The target was H/ACA ribonucleoprotein complex subunit 2 from the tapeworm family Hymenolepididae. The binding site covered helical surfaces and their neighbouring loops.

Target sequence: MSDDEVEVPSDDYITVLKGMKYSERMSLAGPIAKPLADKSLKKKIAKLIKKARTQKLVACGIKDCIKQVYKKKNEGIVVMAGDVSPIDTITHLHGICYTNGIPYCYVATRFDLGDSFASNINASCVCIRPHESYRDQYDEVVQKIKELEC

Starting minibinder, 68 residues: MSRREELLREALEDFKQLMRQAVEIIEDIVKEDDDPEEVLRFAEQLLNNDIKFFKRYFEYRLRKFEEQ

The predicted pose of the binder on its target:
């Protein structure tokens, strides 16, 4: 996968995003970033990602997410950032998830997704695997995604 | 160059980019799996999805162009 086709947010862009409420950042999501998580679901996703990271069950970035979906066709939740270009490598992941019935949704921006890592990581997509230690939270997110109009 | 001609040229470049990325994804999968039937099935899914996406994306772009 070519990295030169992925836009990296500038420091000025991140500074603006930090000053916005999530409801305001939702307006930055592109027209194909559907279904888009509301504030409540975004918070649930952020908590789920943190728990899954402690179990080392989060694939991060397009190559690892595609590999995960390829290997485990009936398993996972995919979350994508909505502020990327419509012709972007995550477009391919979106289509694969749709065809394979993998629950997926967008959060407003790459900042919202990166915030879940409590670090400088600038991820445009993640894939979350289930684990018994957070199974209830995992299943709740799956159900909330199904309630979106996807 | 007219606005219509520019739209078509941009659409062609978008299609080329989408297909280039798809080939790279398939190449990465081929490097990691030696089951040719699974790789072929995945490649078919990927390319079919990309063609459907491009059609919807271009239709969207054309509608927005006509609304101006």
């Amino acid at each position: 996968m070519s990295d030169d086709e992925v836009e990296v947010p500038s420091d000025d862009y991140i500074t603006v995003l930090k000053g916005m409420k999530y409801s305001e950042r939702m307006s930055l999501a592109g027209p194909i970033a559907k279904p888009l998580a509301d504030k409540s679901l975004k918070k649930k996703i952020a908590k789920l990602i943190k728990k899954a990271r402690t179990q080392k069950l989060v694939a991060c970035g397009i190559k690892d997410c595609i590999k995960q979906v390829y290997k485990k066709k009936n398993e996972g939740i995919v979350v994508m950032a909505g502020d990327v270009s419509p012709i972007d490598t995550i477009t391919h992941l979106h289509g694969i998830c749709y065809t394979n019935g993998i629950p997926y949704c967008y959060v407003a921006t790459r900042f919202d997704l990166g915030d879940s890592f409590a670090s400088n990581i600038n991820a445009s997509c993640v894939c979350i695997r289930p684990h018994e230690s957070y199974r209830d939270q995992y299943d709740e997110v799956v159900q909330k995604i199904k309630e979106l109009e996807c | 160059m007219s606005r219509r001609e520019e739209l078509l040229r941009e659409a062609l470049e978008d299609f080329k980019q989408l297909m280039r990325q798809a080939v790279e994804i398939i190449e990465d999968i081929v490097k990691e799996d030696d089951d040719p039937e699974e790789v072929l099935r995945f490649a078919e899914q990927l390319l079919n999805n990309d063609i459907k996406f491009f059609k919807r994306y271009f239709e969207y772009r054309l509608r927005k162009f006509e609304e101006q």

The site included target I66, K67 and Y70 on one helical stretch, T91, H92 and residues through N100 on another, and loops around P31 and I87. Nothing here was measured experimentally: structures and binding effects alike are computational predictions. Each variant was compared with its parent, the best design up to that point, and all mutations were in the binder.

## Variant 1: N49G

N49G, in binder helix 2, made the modelled interaction stronger and was carried forward. The asparagine had hydrogen-bonded to target T99 and the G95 backbone, whereas glycine only grazed them. Elsewhere, binder L18, K52 and F53 gained contacts with target T91, Y98 and H94, respectively, while some helix 1 packing disappeared. Removing the side chain may have let helix 2 settle more favorably against the target.

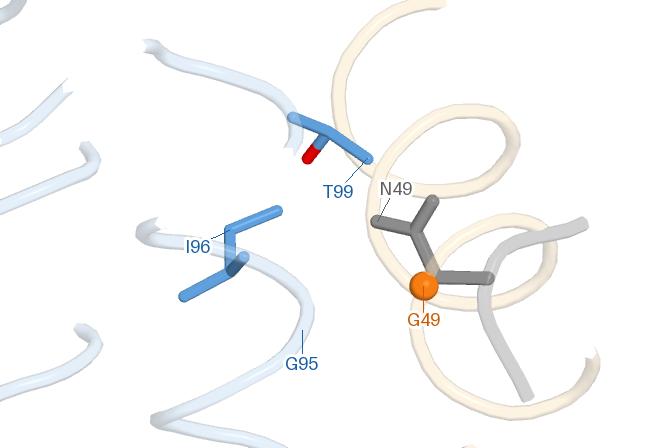
N49G beside target G95, I96 and T99, with the old side chain in gray, the new one in orange and target residues in blue. Throughout, dashed lines are the polar contacts of just the one model drawn; only those that persist from model to model count as bonds in the text.

## Variant 2: V39M/G49S/D50N

V39M/G49S/D50N was expected to hurt badly. In the parent, V39 had brushed target Y70, G49 lay by target G95, and D50 hydrogen-bonded to target H92. The variant could not be placed reliably, so its contacts were unknown. Crowding from a restored side chain at binder position 49 was plausible, but could not be separated from the other changes.

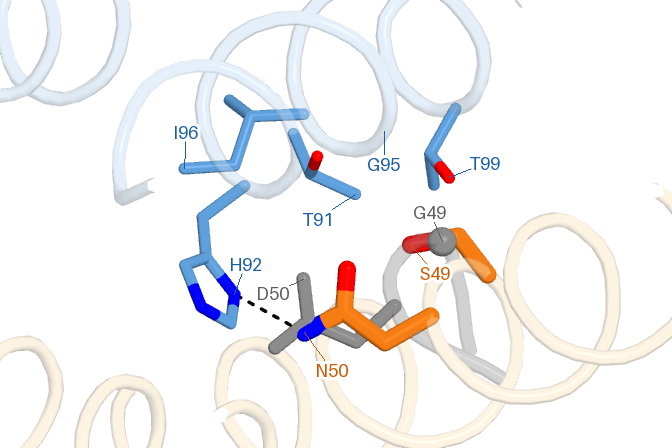
D50N and G49S with target T91, H92, G95 and T99.

## Variant 3: E32Q/R41F/F54L

With E32Q/R41F/F54L, the modelled interaction became much weaker. Binder Q32 still touched target K67 but lacked glutamate's salt bridges to K67 and K71. R41F removed a positive charge near target K73, F54L gave up light contact with target I87 and T91, and neither new residue engaged steadily. These changes did not single out a cause for so large a drop.

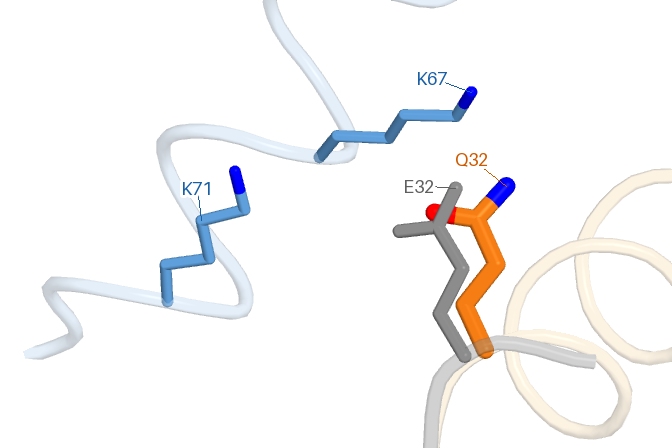
E32Q with target K67 and K71.

## Variant 4: L18K/D33E/F53W

L18K/D33E/F53W weakened the predicted interaction. Binder L18 had rested against target D88, T91 and H92, and lysine hydrogen-bonded to that same patch. D33E preserved the hydrogen bond to target Y70. F53W kept target H94 but traded G95 and Y98 for I32, T91 and a bond to the P86 backbone. Binder Y57 lost its packing against target P31, perhaps because the bulky indole shifted the fit.

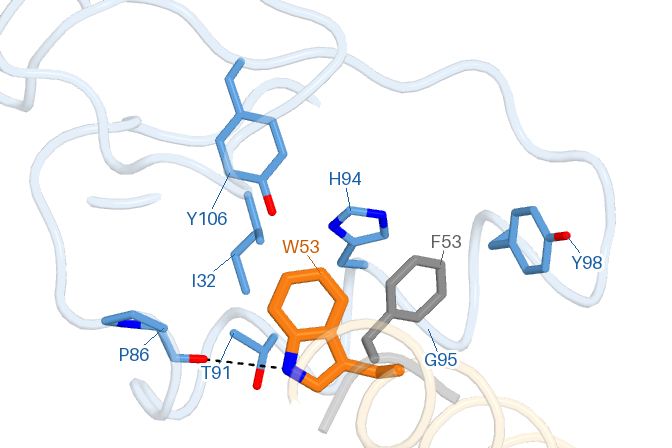
F53W among target I32, P86, T91, H94 and Y98.

## Variant 5: R41Q/F53H

R41Q/F53H was expected to hurt considerably. Binder F53 had covered target H94, G95 and Y98, while the more polar histidine retained only H94. R41Q removed the like charge near target K73 without forming a lasting contact. Reduced nonpolar packing may have contributed, although a cost from replacing the arginine was also possible.

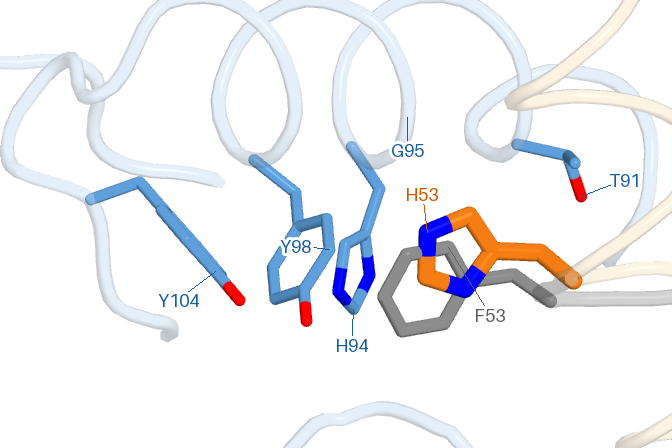
F53H near target T91, H94, G95 and Y98.

## Variant 6: G49T/K52Y

The modelled interaction got weaker with G49T/K52Y. Threonine pressed against target G95 and T99, where glycine had hardly made contact, and tyrosine failed to keep lysine's contact with target Y98. A branched side chain at binder position 49 could have held the helices apart, though the loss at position 52 offered another explanation.

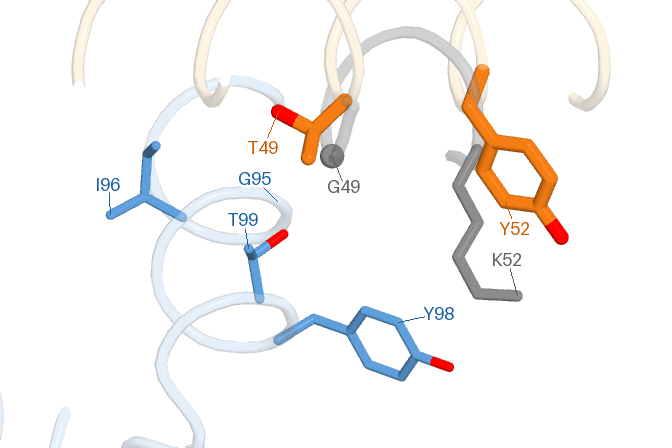
G49T and K52Y with target G95, I96, Y98 and T99.

## Variant 7: Q21E/Q45K/F53V

Q21E/Q45K/F53V was expected to help, and this variant became the parent, still carrying G49. Binder E21 kept the hydrogen bond to target H92 but left D88 and sat near the like-charged target E5. Binder K45 preserved glutamine's bonds to target T99 and N100.

F53V shifted contact from target G95 and Y98 to I32 and T91 while keeping H94. A compact hydrophobic group may have suited that surface, and binder R41 also no longer sat close to target K73. No single mutation could be credited.

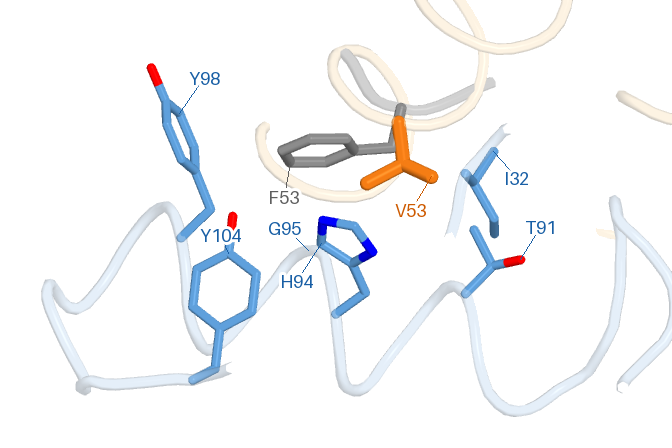
F53V among target I32, T91, H94, G95 and Y98.

## Variant 8: E24T/I25E/L46E

E24T/I25E/L46E made the modelled interaction far weaker, leaving no dependable bound arrangement. Binder E24 had lacked a regular partner, but I25 had nestled against target I66 and H92, and binder L46 against the same histidine. Replacing both with glutamate probably put charge where shedding water was costly.

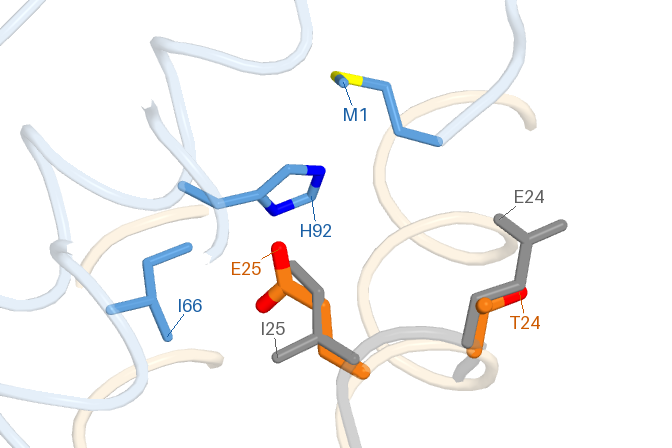
I25E and E24T overlaid on the parent's pose, with target M1, I66 and H92.

## Variant 9: D50T

D50T left predicted binding essentially unchanged and was not kept. Threonine still touched target H92 but lost aspartate's hydrogen bond to it, and binder E21 lost its bond there too. Meanwhile, binder L18 gained a backbone bond to H92, and binder F42 and L46 picked up target V69 and I96, respectively. These gains may have offset the losses.

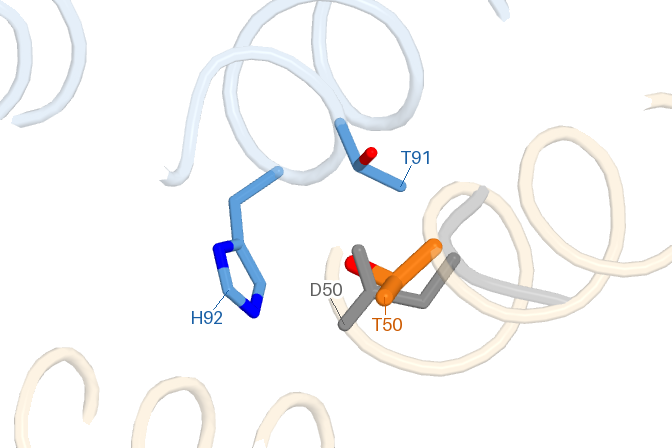
D50T beside target T91 and H92.

## Variant 10: E24N

E24N was expected neither to help nor to hurt, so the parent stayed. Neither glutamate nor asparagine engaged the target consistently, which fitted a peripheral position where the negative charge mattered little.

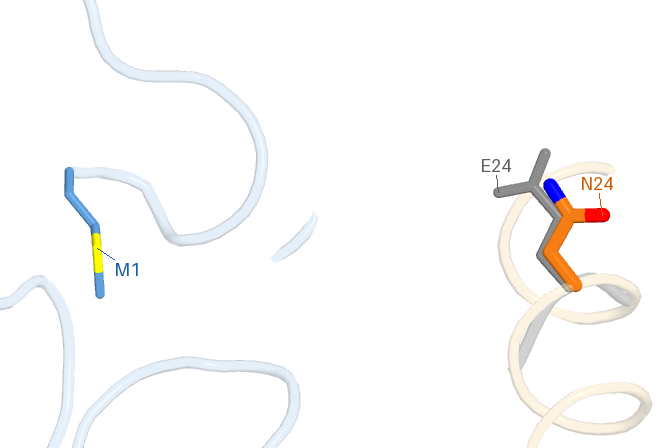
E24N with target M1.

## Variant 11: E38I

With E38I, the modelled interaction held level, and the mutation was not adopted. Isoleucine leaned on target Y70, which glutamate had only skimmed, but binder D33 lost its own packing against that ring. One contact appeared to substitute for another.

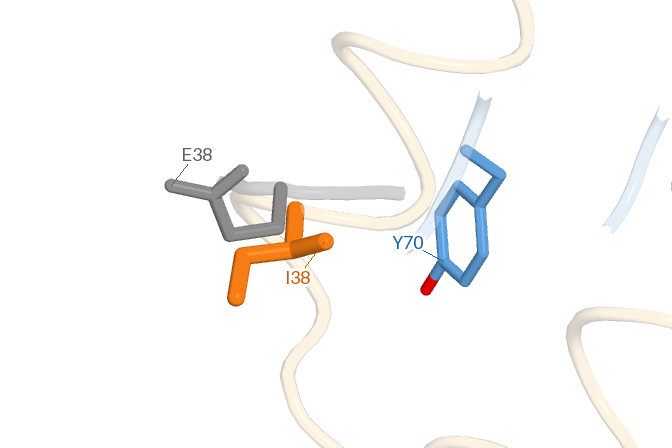
E38I beside target Y70.

## Variant 12: L18S/K45N

L18S/K45N sharply weakened the modelled interaction. Serine lost leucine's packing against target T91 and H92, making only a backbone hydrogen bond to H92. Asparagine kept the bonds to target T99 and N100, but its packing moved from T99 to N100. Binder D14 and Y57 also lost target I87 and P86, respectively. Together, the shorter side chains may have loosened the fit across the site.

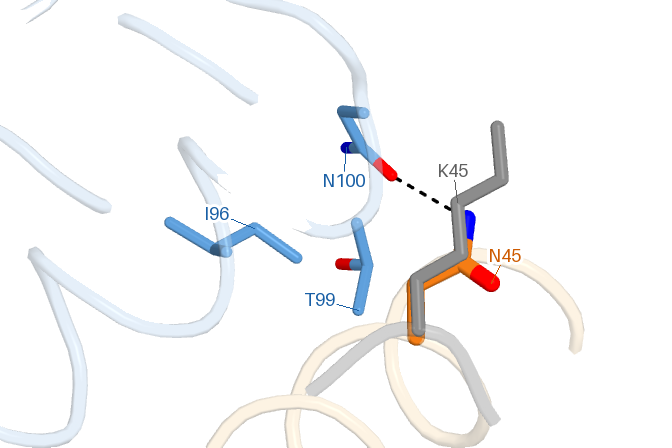
K45N with target I96, T99 and N100.

## Variant 13: E32R

The charge reversal E32R made little difference to predicted binding and was not retained. Glutamate's salt bridges to target K67 and K71 vanished, and arginine lay against K67 despite their like charges. Those bridges therefore seemed to contribute little in this parent, as often happens where water competes for charged groups. This also argued against blaming E32Q alone for variant 3.

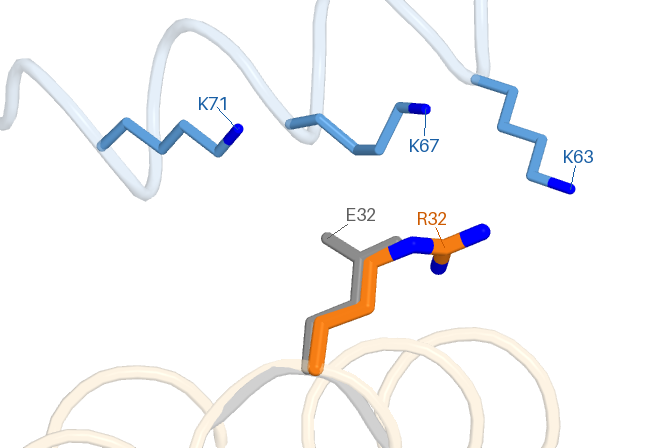
E32R near target K63, K67 and K71.

## Variant 14: L18R

L18R was predicted to be roughly neutral, and leucine stayed. Arginine exchanged packing against target T91 and H92 for a hydrogen bond to the target D88 backbone. Binder L46 and V53 lost contact with target H92 and I32, respectively. A long polar side chain could apparently compensate by reaching the loop, so binder position 18 did not strictly need a hydrophobic residue.

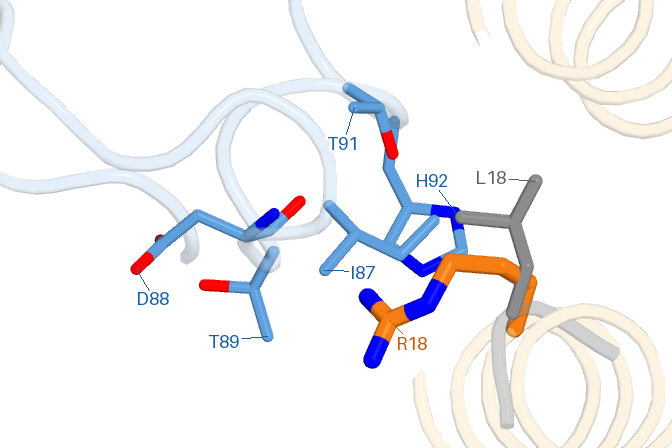
L18R with target I87, D88, T91 and H92.

## Variant 15: E24Y/K52H

E24Y/K52H strengthened the modelled interaction, and both mutations passed into the new parent. Tyrosine, like the glutamate before it, had no stable target partner. Histidine took over lysine's contact with target Y98, and binder E32 gained packing against target K67. Ring-to-ring contact with Y98 may have been favorable, but the contacts explained little and neither mutation was tested alone.

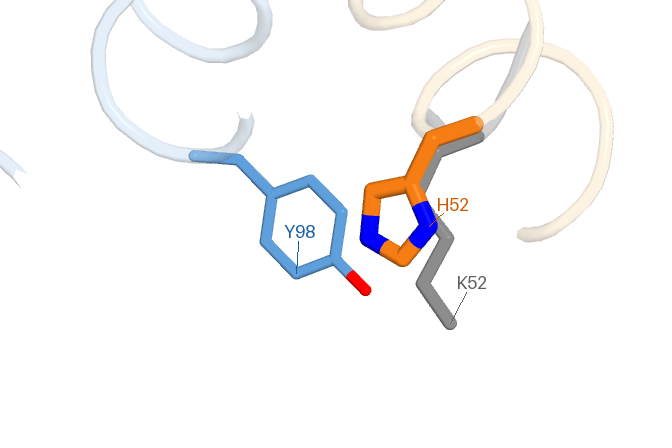
K52H beside target Y98.

## Variant 16: L18Y/R56Y

L18Y/R56Y was expected to hurt. Binder Y18 kept leucine's contacts with target T91 and H92, adding hydrogen bonds there and contact with I87. Binder Y56 met target I32 and bonded to the P31 backbone, where arginine had made only glancing contact nearby. However, binder D14 lost target I87 and binder Y57 lost target P31, suggesting that the new rings displaced existing partners.

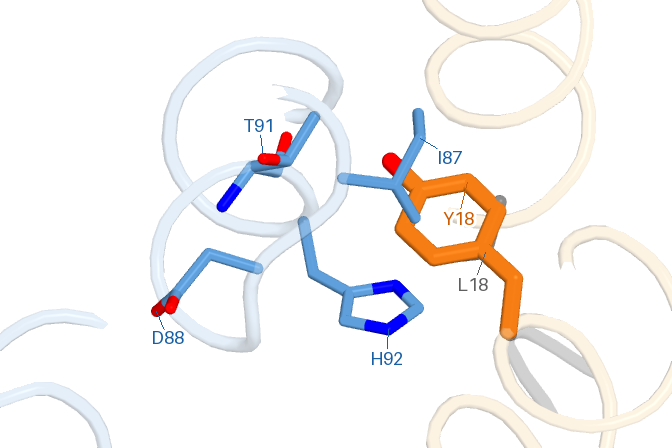
L18Y with target I87, D88, T91 and H92.

## Variant 17: E38I/F42L

The modelled interaction got much weaker with E38I/F42L. Binder F42 had spanned target I66, Y70 and I96, whereas leucine reached only Y70. E38I exchanged a salt bridge to target K73 for contact with Y70, and binder D33 and E21 lost their hydrogen bonds to target Y70 and H92. E38I alone had been neutral, making F42L the likelier cause, although that earlier parent lacked the K73 bridge.

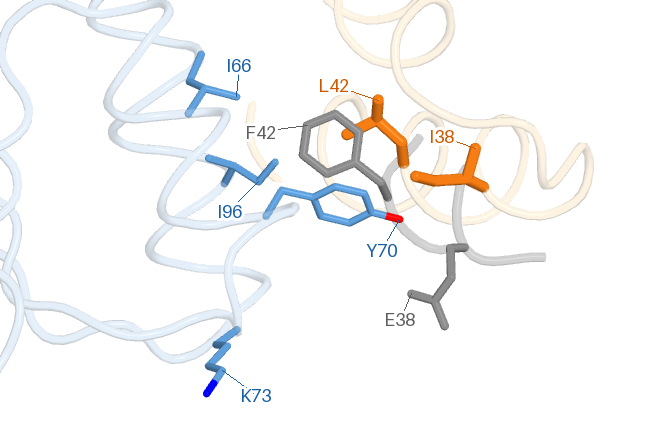
F42L and E38I with target I66, Y70, K73 and I96.

## What the predictions favored

The best design was variant 15, carrying Q21E/E24Y/Q45K/N49G/K52H/F53V. Its modelled interaction was far stronger than that of the starting design, and its interface was predicted with confidence.

Final sequence: MSRREELLREALEDFKQLMREAVYIIEDIVKEDDDPEEVLRFAEKLLNGDIHVFKRYFEYRLRKFEEQ

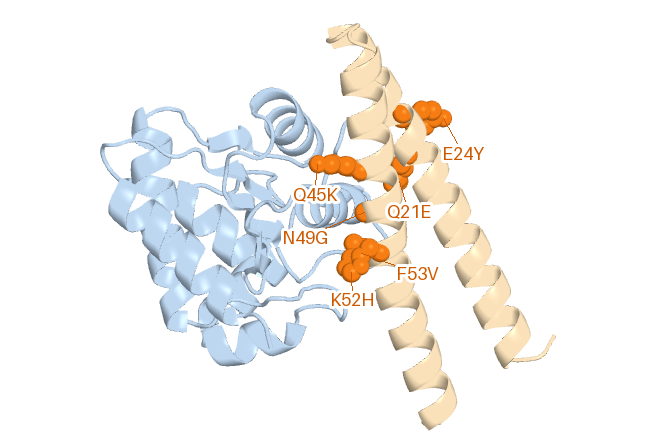
The final complex, with the target in pale blue, the binder in pale orange and side chains that differ from the start as orange spheres.

The predictions favored a hydrophobic centre, with binder I25 and L46 around target H92 and an aromatic F42 spanning target I66, Y70 and I96. Binder E21 and D50 supplied hydrogen bonds to H92, and binder D33 to Y70, although threonine was tolerated at position 50. Binder position 18 accepted leucine or arginine.

Along binder helix 2, the clearest preference was for glycine at 49, opposite target G95. The favored combinations also placed binder K45 by target T99 and N100, H52 against target Y98, and a compact V53 against target T91 and H94. Binder D14, F54, Y57 and Y60 covered the target loops around I87 and P31.

The predictions argued against burying acids at binder positions 25 and 46, shrinking F42, restoring a side chain at 49, or shortening 18 and 45 together, though these warnings came largely from combined mutations. Individual charge changes at binder positions 24, 32 and 38 mattered little, and extra hydrogen bonds were no guarantee of stronger predicted binding when existing packing was lost.